# Reading a nanobody interface on a DUF4178 protein

The target, a DUF4178 domain-containing protein from Alteromonadales (possibly a single domain of it): MEELEINGVVPELSGRELKQLIVQEFWYEGVCEEEANVVYLNVGNTWYRLYFDCGIVFWRHDITDFENEHIIKFDETSYKFRDLGNELNIAGSQIISCETEAIENGSKVTFSLNGRSGIVFKCIGDDTSWET

The starting binder, a nanobody of 123 residues: QVQLQESGGGLVQAGGSLRVSCAASGRKASRWDRAWFRQAPGKEREFLAAMTLSGKTYYGDSVRGRFTISRDYAKNSVDLQLDGLRPEDTAVYYCAAGFGFDGLVREDEVDYWGQGTQVTVSS

Co-folded model of the target and the binder:
């Protein structure tokens, strides 16, 4: 019975178009350690950020200067952006629902899409991932 | 969870300089955008500068040209060089961490705060 904690204003996404969906991956020594370190989504010409830390689900919005094709490298770390909306052919889909739930040792956010496979973002412990 | 520790505060004469540092620790400490704020007695917390993971920098209008944010990769710290200090710069200086700092950072966008370091500027 995990308690759900959300920091920020959860956006109302049901019925709206998912225009873009981009994830920032974290790479360490050539291995992808975090598949969904930060999730960026464009709905209604507003950019939202979704990320996880220590059992908290963070929602942020009003990003105006998103840079989606850069690889950021510090010493032994690396960040890479992936356009999942394009890769998974789900950009442009209508969002049926966006649900945030506590799970054992973490949290998940599930996007259900009209006529398409949905996508789940989750964090277990400190490790983030996504799946269809 | 990231933990932020400020250092480098102190007493300095007007016109002087200080460097305050924000060391970050924790498994994912290097993965967060960083920002500096300050709070003078009786005033609201004021944004000073931010540095994103990509190295972009942003400055508040009141400090543009006098303060410089930089990163020390060896110490995993984000530093703020305070030049041309004035008595009105007297405040507690706070380190802040978050994701997606893309301009002037609002206090409600900050995910983690340090405990602060006091800077006092004498006339």
């Amino acid at each position: 019975m995990e308690e759900l904690e959300i920091n920020g204003v959860v956006p109302e996404l049901s019925g709206r178009e998912l225009k873009q969906l981009i994830v920032q991956e974290f790479w360490y020594e050539g291995v992808c350690e975090e598949e969904a370190n930060v999730v960026y989504l464009n709905v209604g010409n507003t950019w939202y950020r979704l990320y996880f830390d220590c059992g908290i689900v963070f929602w942020r919005h009003d990003i105006t200067d998103f840079e989606n094709e850069h690889i950021i490298k510090f010493d032994e770390t690396s960040y890479k952006f992936r356009d999942l909306g394009n890769e998974l052919n789900i950009a442009g889909s209508q969002i049926i629902s966006c649900e945030t739930e506590a799970i054992e040792n973490g949290s998940k956010v599930t996007f259900s899409l009209n006529g398409r496979s949905g996508i789940v973002f989750k964090c277990i412990g400190d490790d983030t991932s996504w799946e269809t | 969870q990231v933990q932020l520790q400020e250092s480098g505060g102190g007493l300095v004469q007007a016109g002087g300089s200080l460097r305050v540092s924000c060391a970050a620790s924790g498994r994912k400490a290097s993965r967060w955008d960083r920002a500096w704020f300050r709070q003078a007695p009786g005033k609201e917390r004021e944004f000073l500068a931010a540095m994103t993971l990509s190295g972009k920098t942003y400055y508040g209008d009141s400090v543009r040209g006098r303060f410089t944010i930089s990163r020390d990769y060896a110490k995993n710290s984000v530093d703020l060089q305070l030049d041309g200090l004035r008595p009105e710069d007297t405040a507690v200086y706070y380190c802040a961490a978050g994701f997606g700092f893309d301009g002037l950072v609002r206090e409600d966008e900050v995910d983690y705060w340090g405990q602060g370091t006091q800077v006092t500027v004498s006339s």

The site lies largely on the target's strands, which supply aromatic F26, Y51, F58 and Y79, along with N37 and V38. Its charged residues include acidic E33, E34, D53 and D127 and basic R49 and R60, while nearby loops add I63, E76 and D126.

All structures and outcomes here are computed rather than measured, so real binding may differ. Each step makes one or more replacements in the running best, initially the starting nanobody, and is compared with it. Residues are numbered sequentially along each chain, not by an antibody scheme.

## The CDR2 and CDR3 loops

Step 1. What does S54->R / Y112->N do, adding a charge to CDR2 and removing a ring from CDR3? The model cannot place the starting nanobody reliably, so neither old residue has known contacts.

Prediction: The variant ranks lower. Its placement is also uncertain, leaving no contacts to explain the drop.

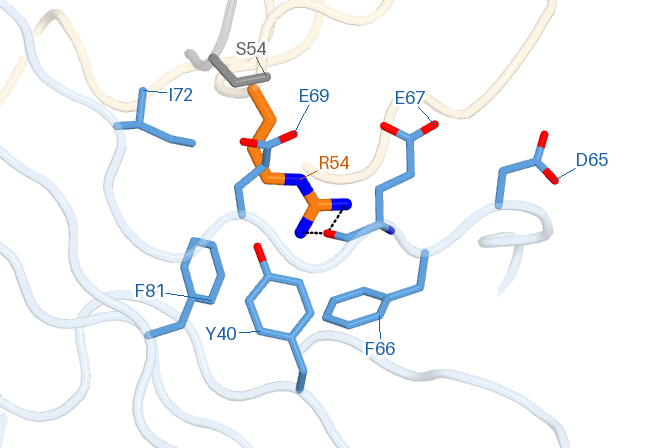
S54->R is shown near target Y40, E67 and E69, with the old side chain gray, the new one orange and target residues blue. Throughout, dashed lines are the polar contacts of just the one model drawn; the text follows the consensus of the predictions, so the two can differ.

Step 2. How does Y112->L fare alone, trading a tyrosine with no established partner for an aliphatic side chain?

Prediction: It comes out behind, again without a dependable pose. The tyrosine's ring or hydroxyl may be useful, though no contact shows how.

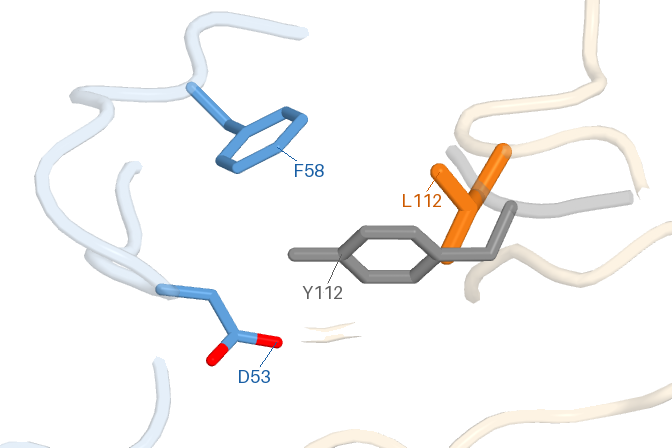
Y112->L is shown with target D53 and F58.

Step 3. What follows from L53->M / V110->D, a more flexible side chain in CDR2 and an acid in CDR3? Neither old residue can be assigned a contact.

Prediction: This is a poorer predicted binder. The pose stays unresolved, and the two effects cannot be separated.

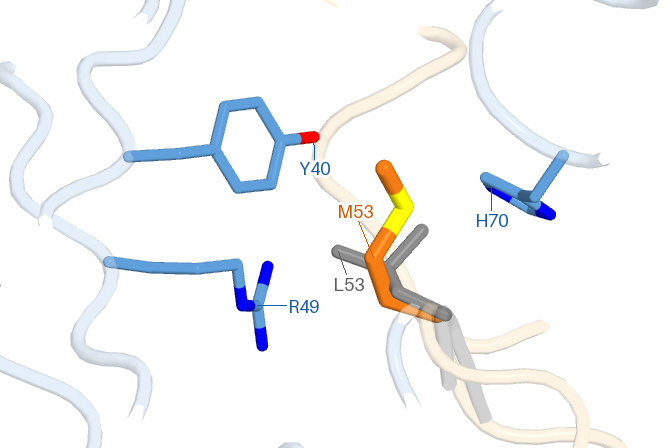
L53->M is shown with target Y40, R49 and H70, the old binder laid onto the new pose.

Step 4. What about F99->Y / Y112->R, which gives CDR3 a hydroxyl and a positive charge? Both old rings lack known partners.

Prediction: The pair ranks lower, and the model still settles on no binding arrangement that could explain why.

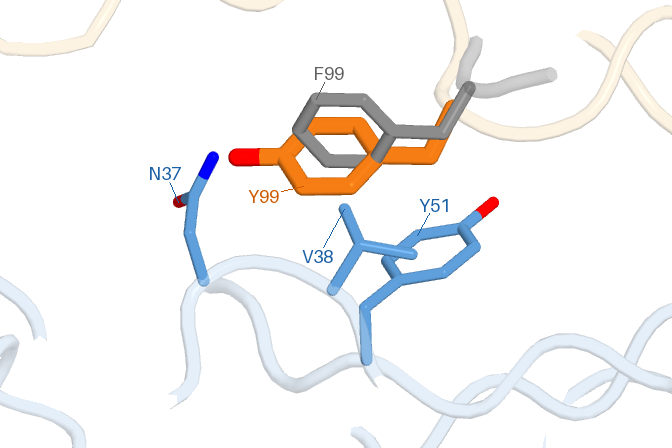
F99->Y is shown with target N37, V38 and Y51.

Step 5. Does S54->G matter, removing a small CDR2 side chain whose contacts are unknown?

Prediction: The ranking is essentially unchanged and the placement remains doubtful. The starting nanobody stays the running best.

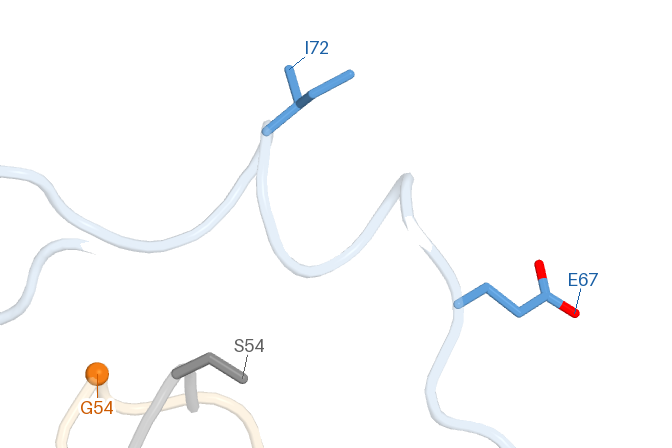
S54->G is shown with target E67 and I72.

Step 6. What happens with T52->R, which puts a long, basic side chain in place of a CDR2 threonine with no established contact?

Prediction: The design comes out far ahead and becomes the running best. A credible pose appears, in which binder R52 lies against target E67 and forms a salt bridge with it. Arginine's reach and charge probably help anchor the nanobody on this acid-rich protein.

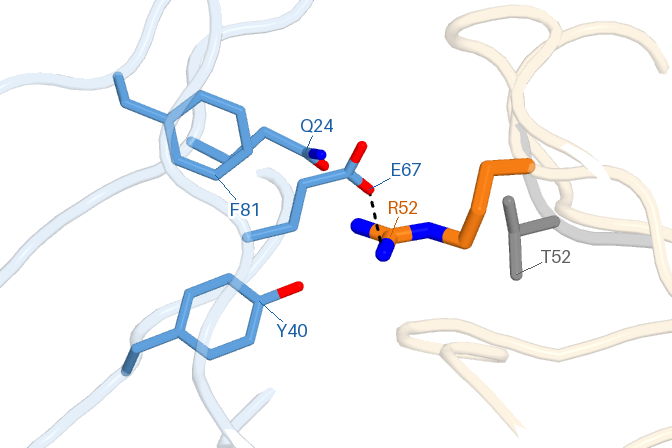
T52->R is shown with target Q24, Y40, E67 and F81.

## The central strands and their charged surroundings

Step 7. How does the interface respond to the larger ring of F99->W? Binder F99 rests on target N37, V38 and Y51, and its backbone hydrogen-bonds to target R49.

Prediction: A weaker binder is expected. W99 keeps the backbone bond and meets target Q24, V38 and Y51, but leaves N37. Salt bridges vanish from binder K28 to target D127, binder R31 to target D53, and binder K56 to target E67. The extra bulk may disturb how the other loops sit.

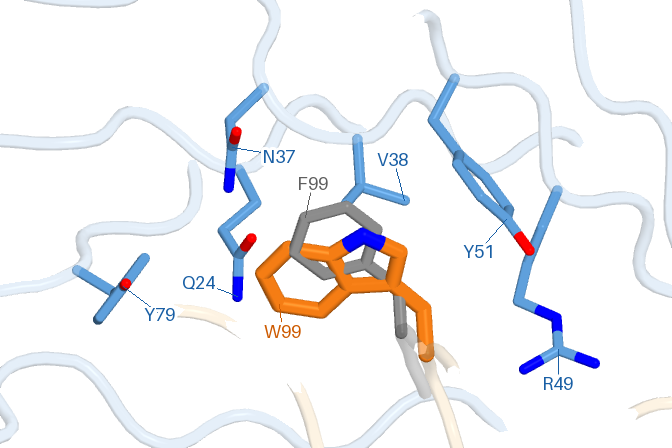
F99->W is shown with target Q24, N37, V38, R49 and Y51.

Step 8. What is the effect of K28->R / S54->Q? In CDR1, K28 lies against target E34, forms salt bridges with E34 and D127, and hydrogen-bonds to the backbone of D126. Binder S54 only grazes target E69.

Prediction: The variant ranks far lower, and its pose is no longer reliable. Arginine preserves the charge, but its broad tip might fit poorly where lysine sits. Glutamine could equally be responsible, since neither replacement is tested alone.

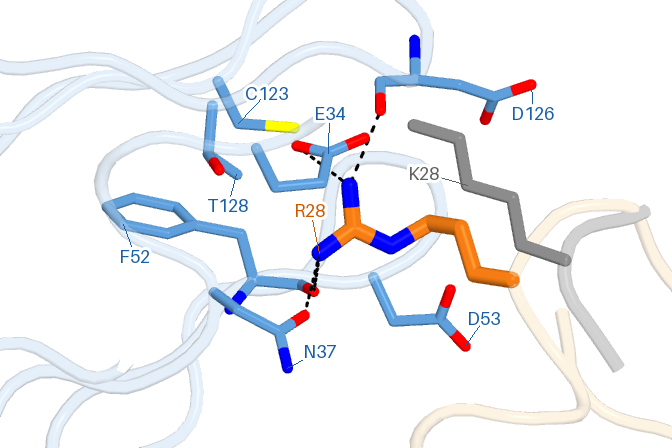
K28->R is shown with target E34, N37, D53 and D126.

Step 9. Where does L53->P / E109->Y lead? Binder L53 leans on target Y79. Binder E109 forms a salt bridge with target R49 but also sits near the like charge of target D62.

Prediction: This is a far better predicted binder, and both replacements join R52 in the running best. The pose shifts, with binder P53 against target F26 and Y79, and binder Y109 hydrogen-bonded to the backbone of target I63.

Elsewhere, the backbone of binder V2 bonds to target D53, and binder K28 and R31 settle against target D126 and E34, respectively. Binder K28 gives up its hydrogen bond to the D126 backbone, binder K56 its bridge to target E67, and binder Y73 its contact with target F74. Proline may stiffen CDR2 against the aromatic rings, while tyrosine may relieve charge repulsion, but the credit belongs to the pair.

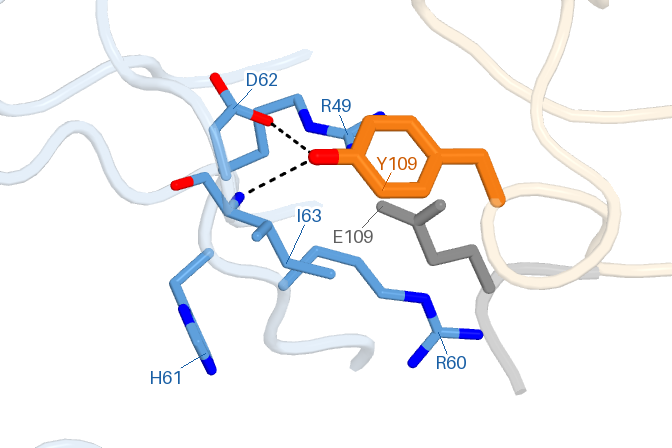
E109->Y is shown with target R49, R60, D62 and I63.

## CDR3 beside the target's V38 and Y51

Step 10. What does F99->W / G103->N do in this setting? Binder F99 still sits on target N37, V38 and Y51, with its backbone bonded to R49. Binder G103 has no lasting contact.

Prediction: The design comes out behind. W99 keeps those contacts and adds target Y79, while N103 finds no steady partner. Binder R31 gains salt bridges to target E33 and E34 but loses its hydrogen bond to N37. Binder K28 switches its hydrogen bond from the target backbone at E33 to that at D126, and binder V2 releases target D53. The new contacts apparently fail to compensate for those lost.

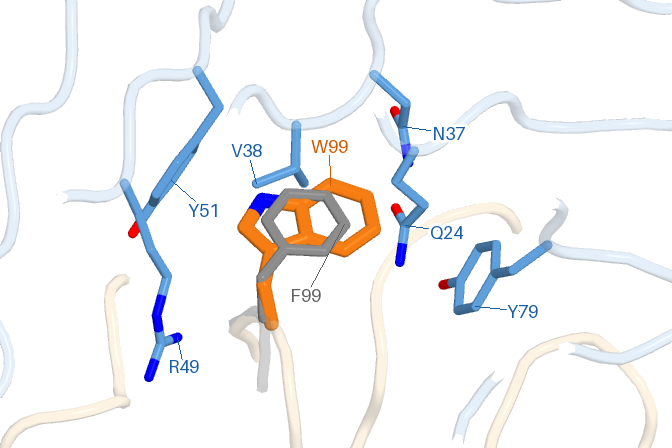
F99->W is shown with target N37, V38, R49, Y51 and Y79.

Step 11. How does CDR3 take the paired tryptophans of F99->W / F101->W? Binder F99 has the contacts just described, whereas F101 makes no consistent contact with the target.

Prediction: A much weaker binder is expected. The pose moves, W99 leaves target N37, and W101 remains unengaged. Binder K28 loses its links to target D127 and the E33 backbone. Binder R31 gains a bridge to target E34 but loses its hydrogen bond to N37. Added bulk in CDR3 may be unsettling CDR1.

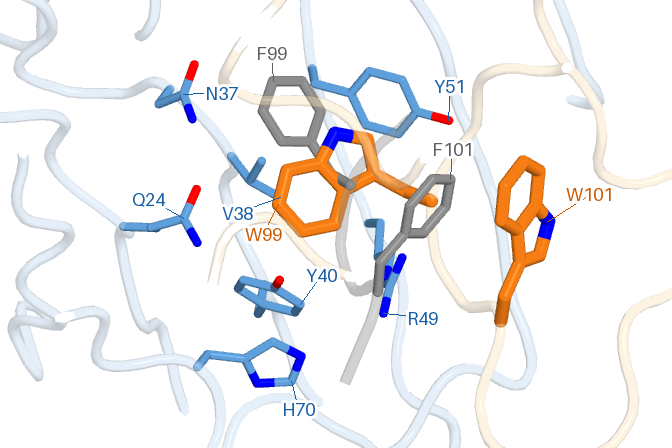
F99->W / F101->W is shown with target Q24, N37, V38, Y40, R49 and Y51.

## CDR1 and CDR3 around the target's N37 and D53

Step 12. What comes of W32->Y / F101->W? Binder W32 lies across target Y51 and D53, while F101 has no regular partner.

Prediction: The variant ranks much lower. Y32 touches and hydrogen-bonds to target D53 but no longer reaches Y51, and W101 merely brushes target R49. Binder F99 gains contact with target D53, and binder K28 trades packing on target D126 for a bond to its backbone. Binder V2 loses target D53, and binder R31 stops resting on target N37. Tyrosine may be too small to span this surface, although W101 could share the blame.

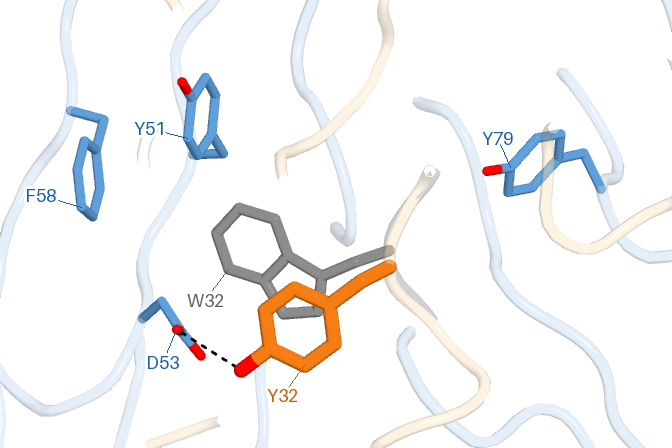
W32->Y is shown with target Y51, D53, F58 and Y79.

Step 13. What results from S30->L / Y112->R? Binder S30 only skims target F26. Binder Y112 rests on target D53 and F58 and hydrogen-bonds to D53.

Prediction: It is a far poorer predicted binder. In a shifted pose, L30 meets target T77 and bonds through its backbone to Y79, while R112 forms a salt bridge with target D53 but leaves F58. Binder Y109 gains contact with target R60, but binder V2 loses target D53 and binder F99 loses target N37. A salt bridge may be a poor substitute for tyrosine's combined packing and hydrogen bonding. That fits the lower ranking of Y112->L, though L30 could also contribute here.

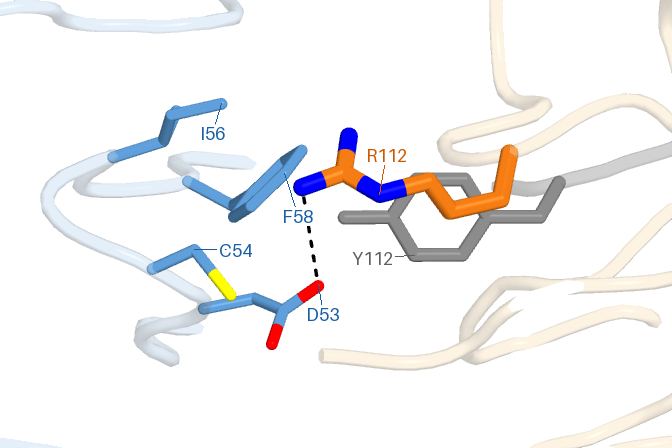
Y112->R is shown with target D53, C54, I56 and F58.

Step 14. What does shortening a CDR1 side chain with R31->S do? Binder R31 runs along target F26, E34 and N37 and hydrogen-bonds to N37 and the F52 backbone. Its own backbone bonds to target Y79.

Prediction: The design falls far behind. S31 touches target F26 and Y79 and keeps the backbone bond, but loses E34, N37 and F52. As the pose shifts, binder V2 releases target D53, and binder K28 loses target D127 and the E33 backbone. Arginine's length and hydrogen-bonding tip probably hold this region in position.

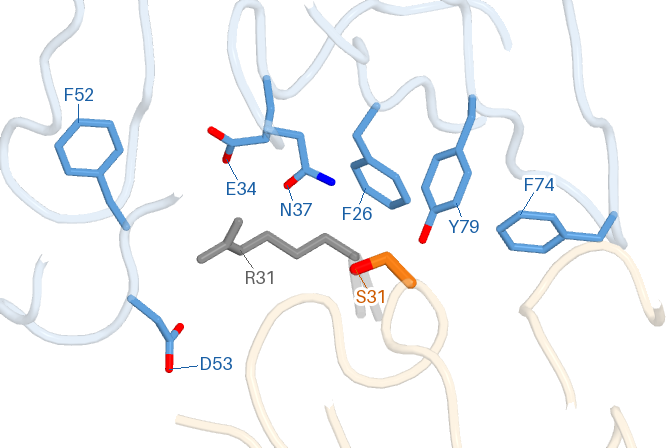
R31->S is shown with target F26, E34, N37, F52 and Y79.

Step 15. How does F99->W fare alone in the running best, where F99 contacts target N37, V38 and Y51 and bonds through its backbone to R49?

Prediction: It ranks far lower. W99 retains these contacts and adds target Y79, yet the pose shifts. Binder V2 loses target D53, binder R31 lifts off target N37, and binder K28 moves its hydrogen bond from the target's E33 backbone to that of D126. Every W99 variant disturbs CDR1 contacts, suggesting that the larger ring fits at its neighbors' expense. The contacts do not clearly explain the milder drop when G103->N accompanies it.

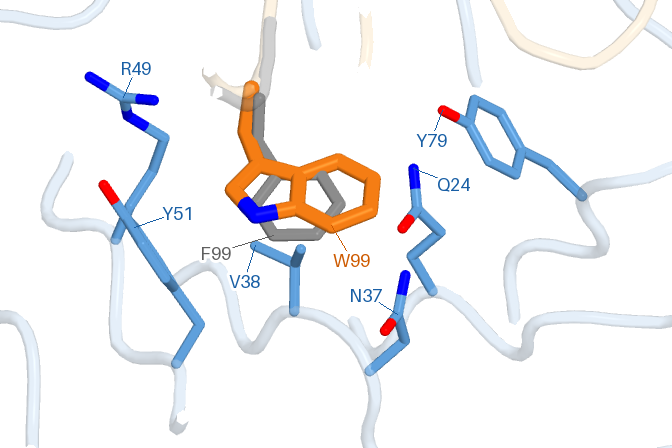
F99->W is shown with target Q24, N37, V38, Y51 and Y79.

## What this target wants from a binder

The overall best comes from step 9 and carries T52->R / L53->P / E109->Y. It ranks far higher than the starting nanobody, and its interface is modelled with confidence.

Its sequence: QVQLQESGGGLVQAGGSLRVSCAASGRKASRWDRAWFRQAPGKEREFLAAMRPSGKTYYGDSVRGRFTISRDYAKNSVDLQLDGLRPEDTAVYYCAAGFGFDGLVREDYVDYWGQGTQVTVSS

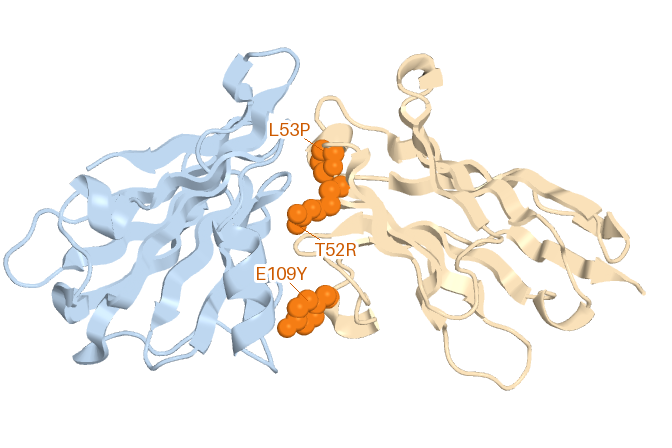
The whole final complex is shown with the target pale blue, the binder pale orange and the side chains that differ from the start as orange spheres.

The predictions favor long, basic side chains at specific binder positions. K28 pairs with target E33, E34 and D127, R31 reaches target N37 and the F52 backbone, and R52 forms a salt bridge with target E76 in the final pose. Replacements made alone support the arginines, while the evidence for lysine is less direct.

They also favor rings of suitable size: binder W32 on target Y51 and D53, binder F99 on target N37, V38 and Y51, and binder Y112 on target D53 and F58. Compact P53 against target F26 and Y79 and uncharged Y109 beside target I63 are supported as a pair. Binder D33 bonds to target Y79, and binder D111 to target Y51 and R60, though neither is varied.

The predictions argue against tryptophan at binder position 99, a short side chain at 31 and, more tentatively, giving up the rings of W32 or Y112. A new local contact tends not to pay off when it comes with a loss of CDR1's hold on the target.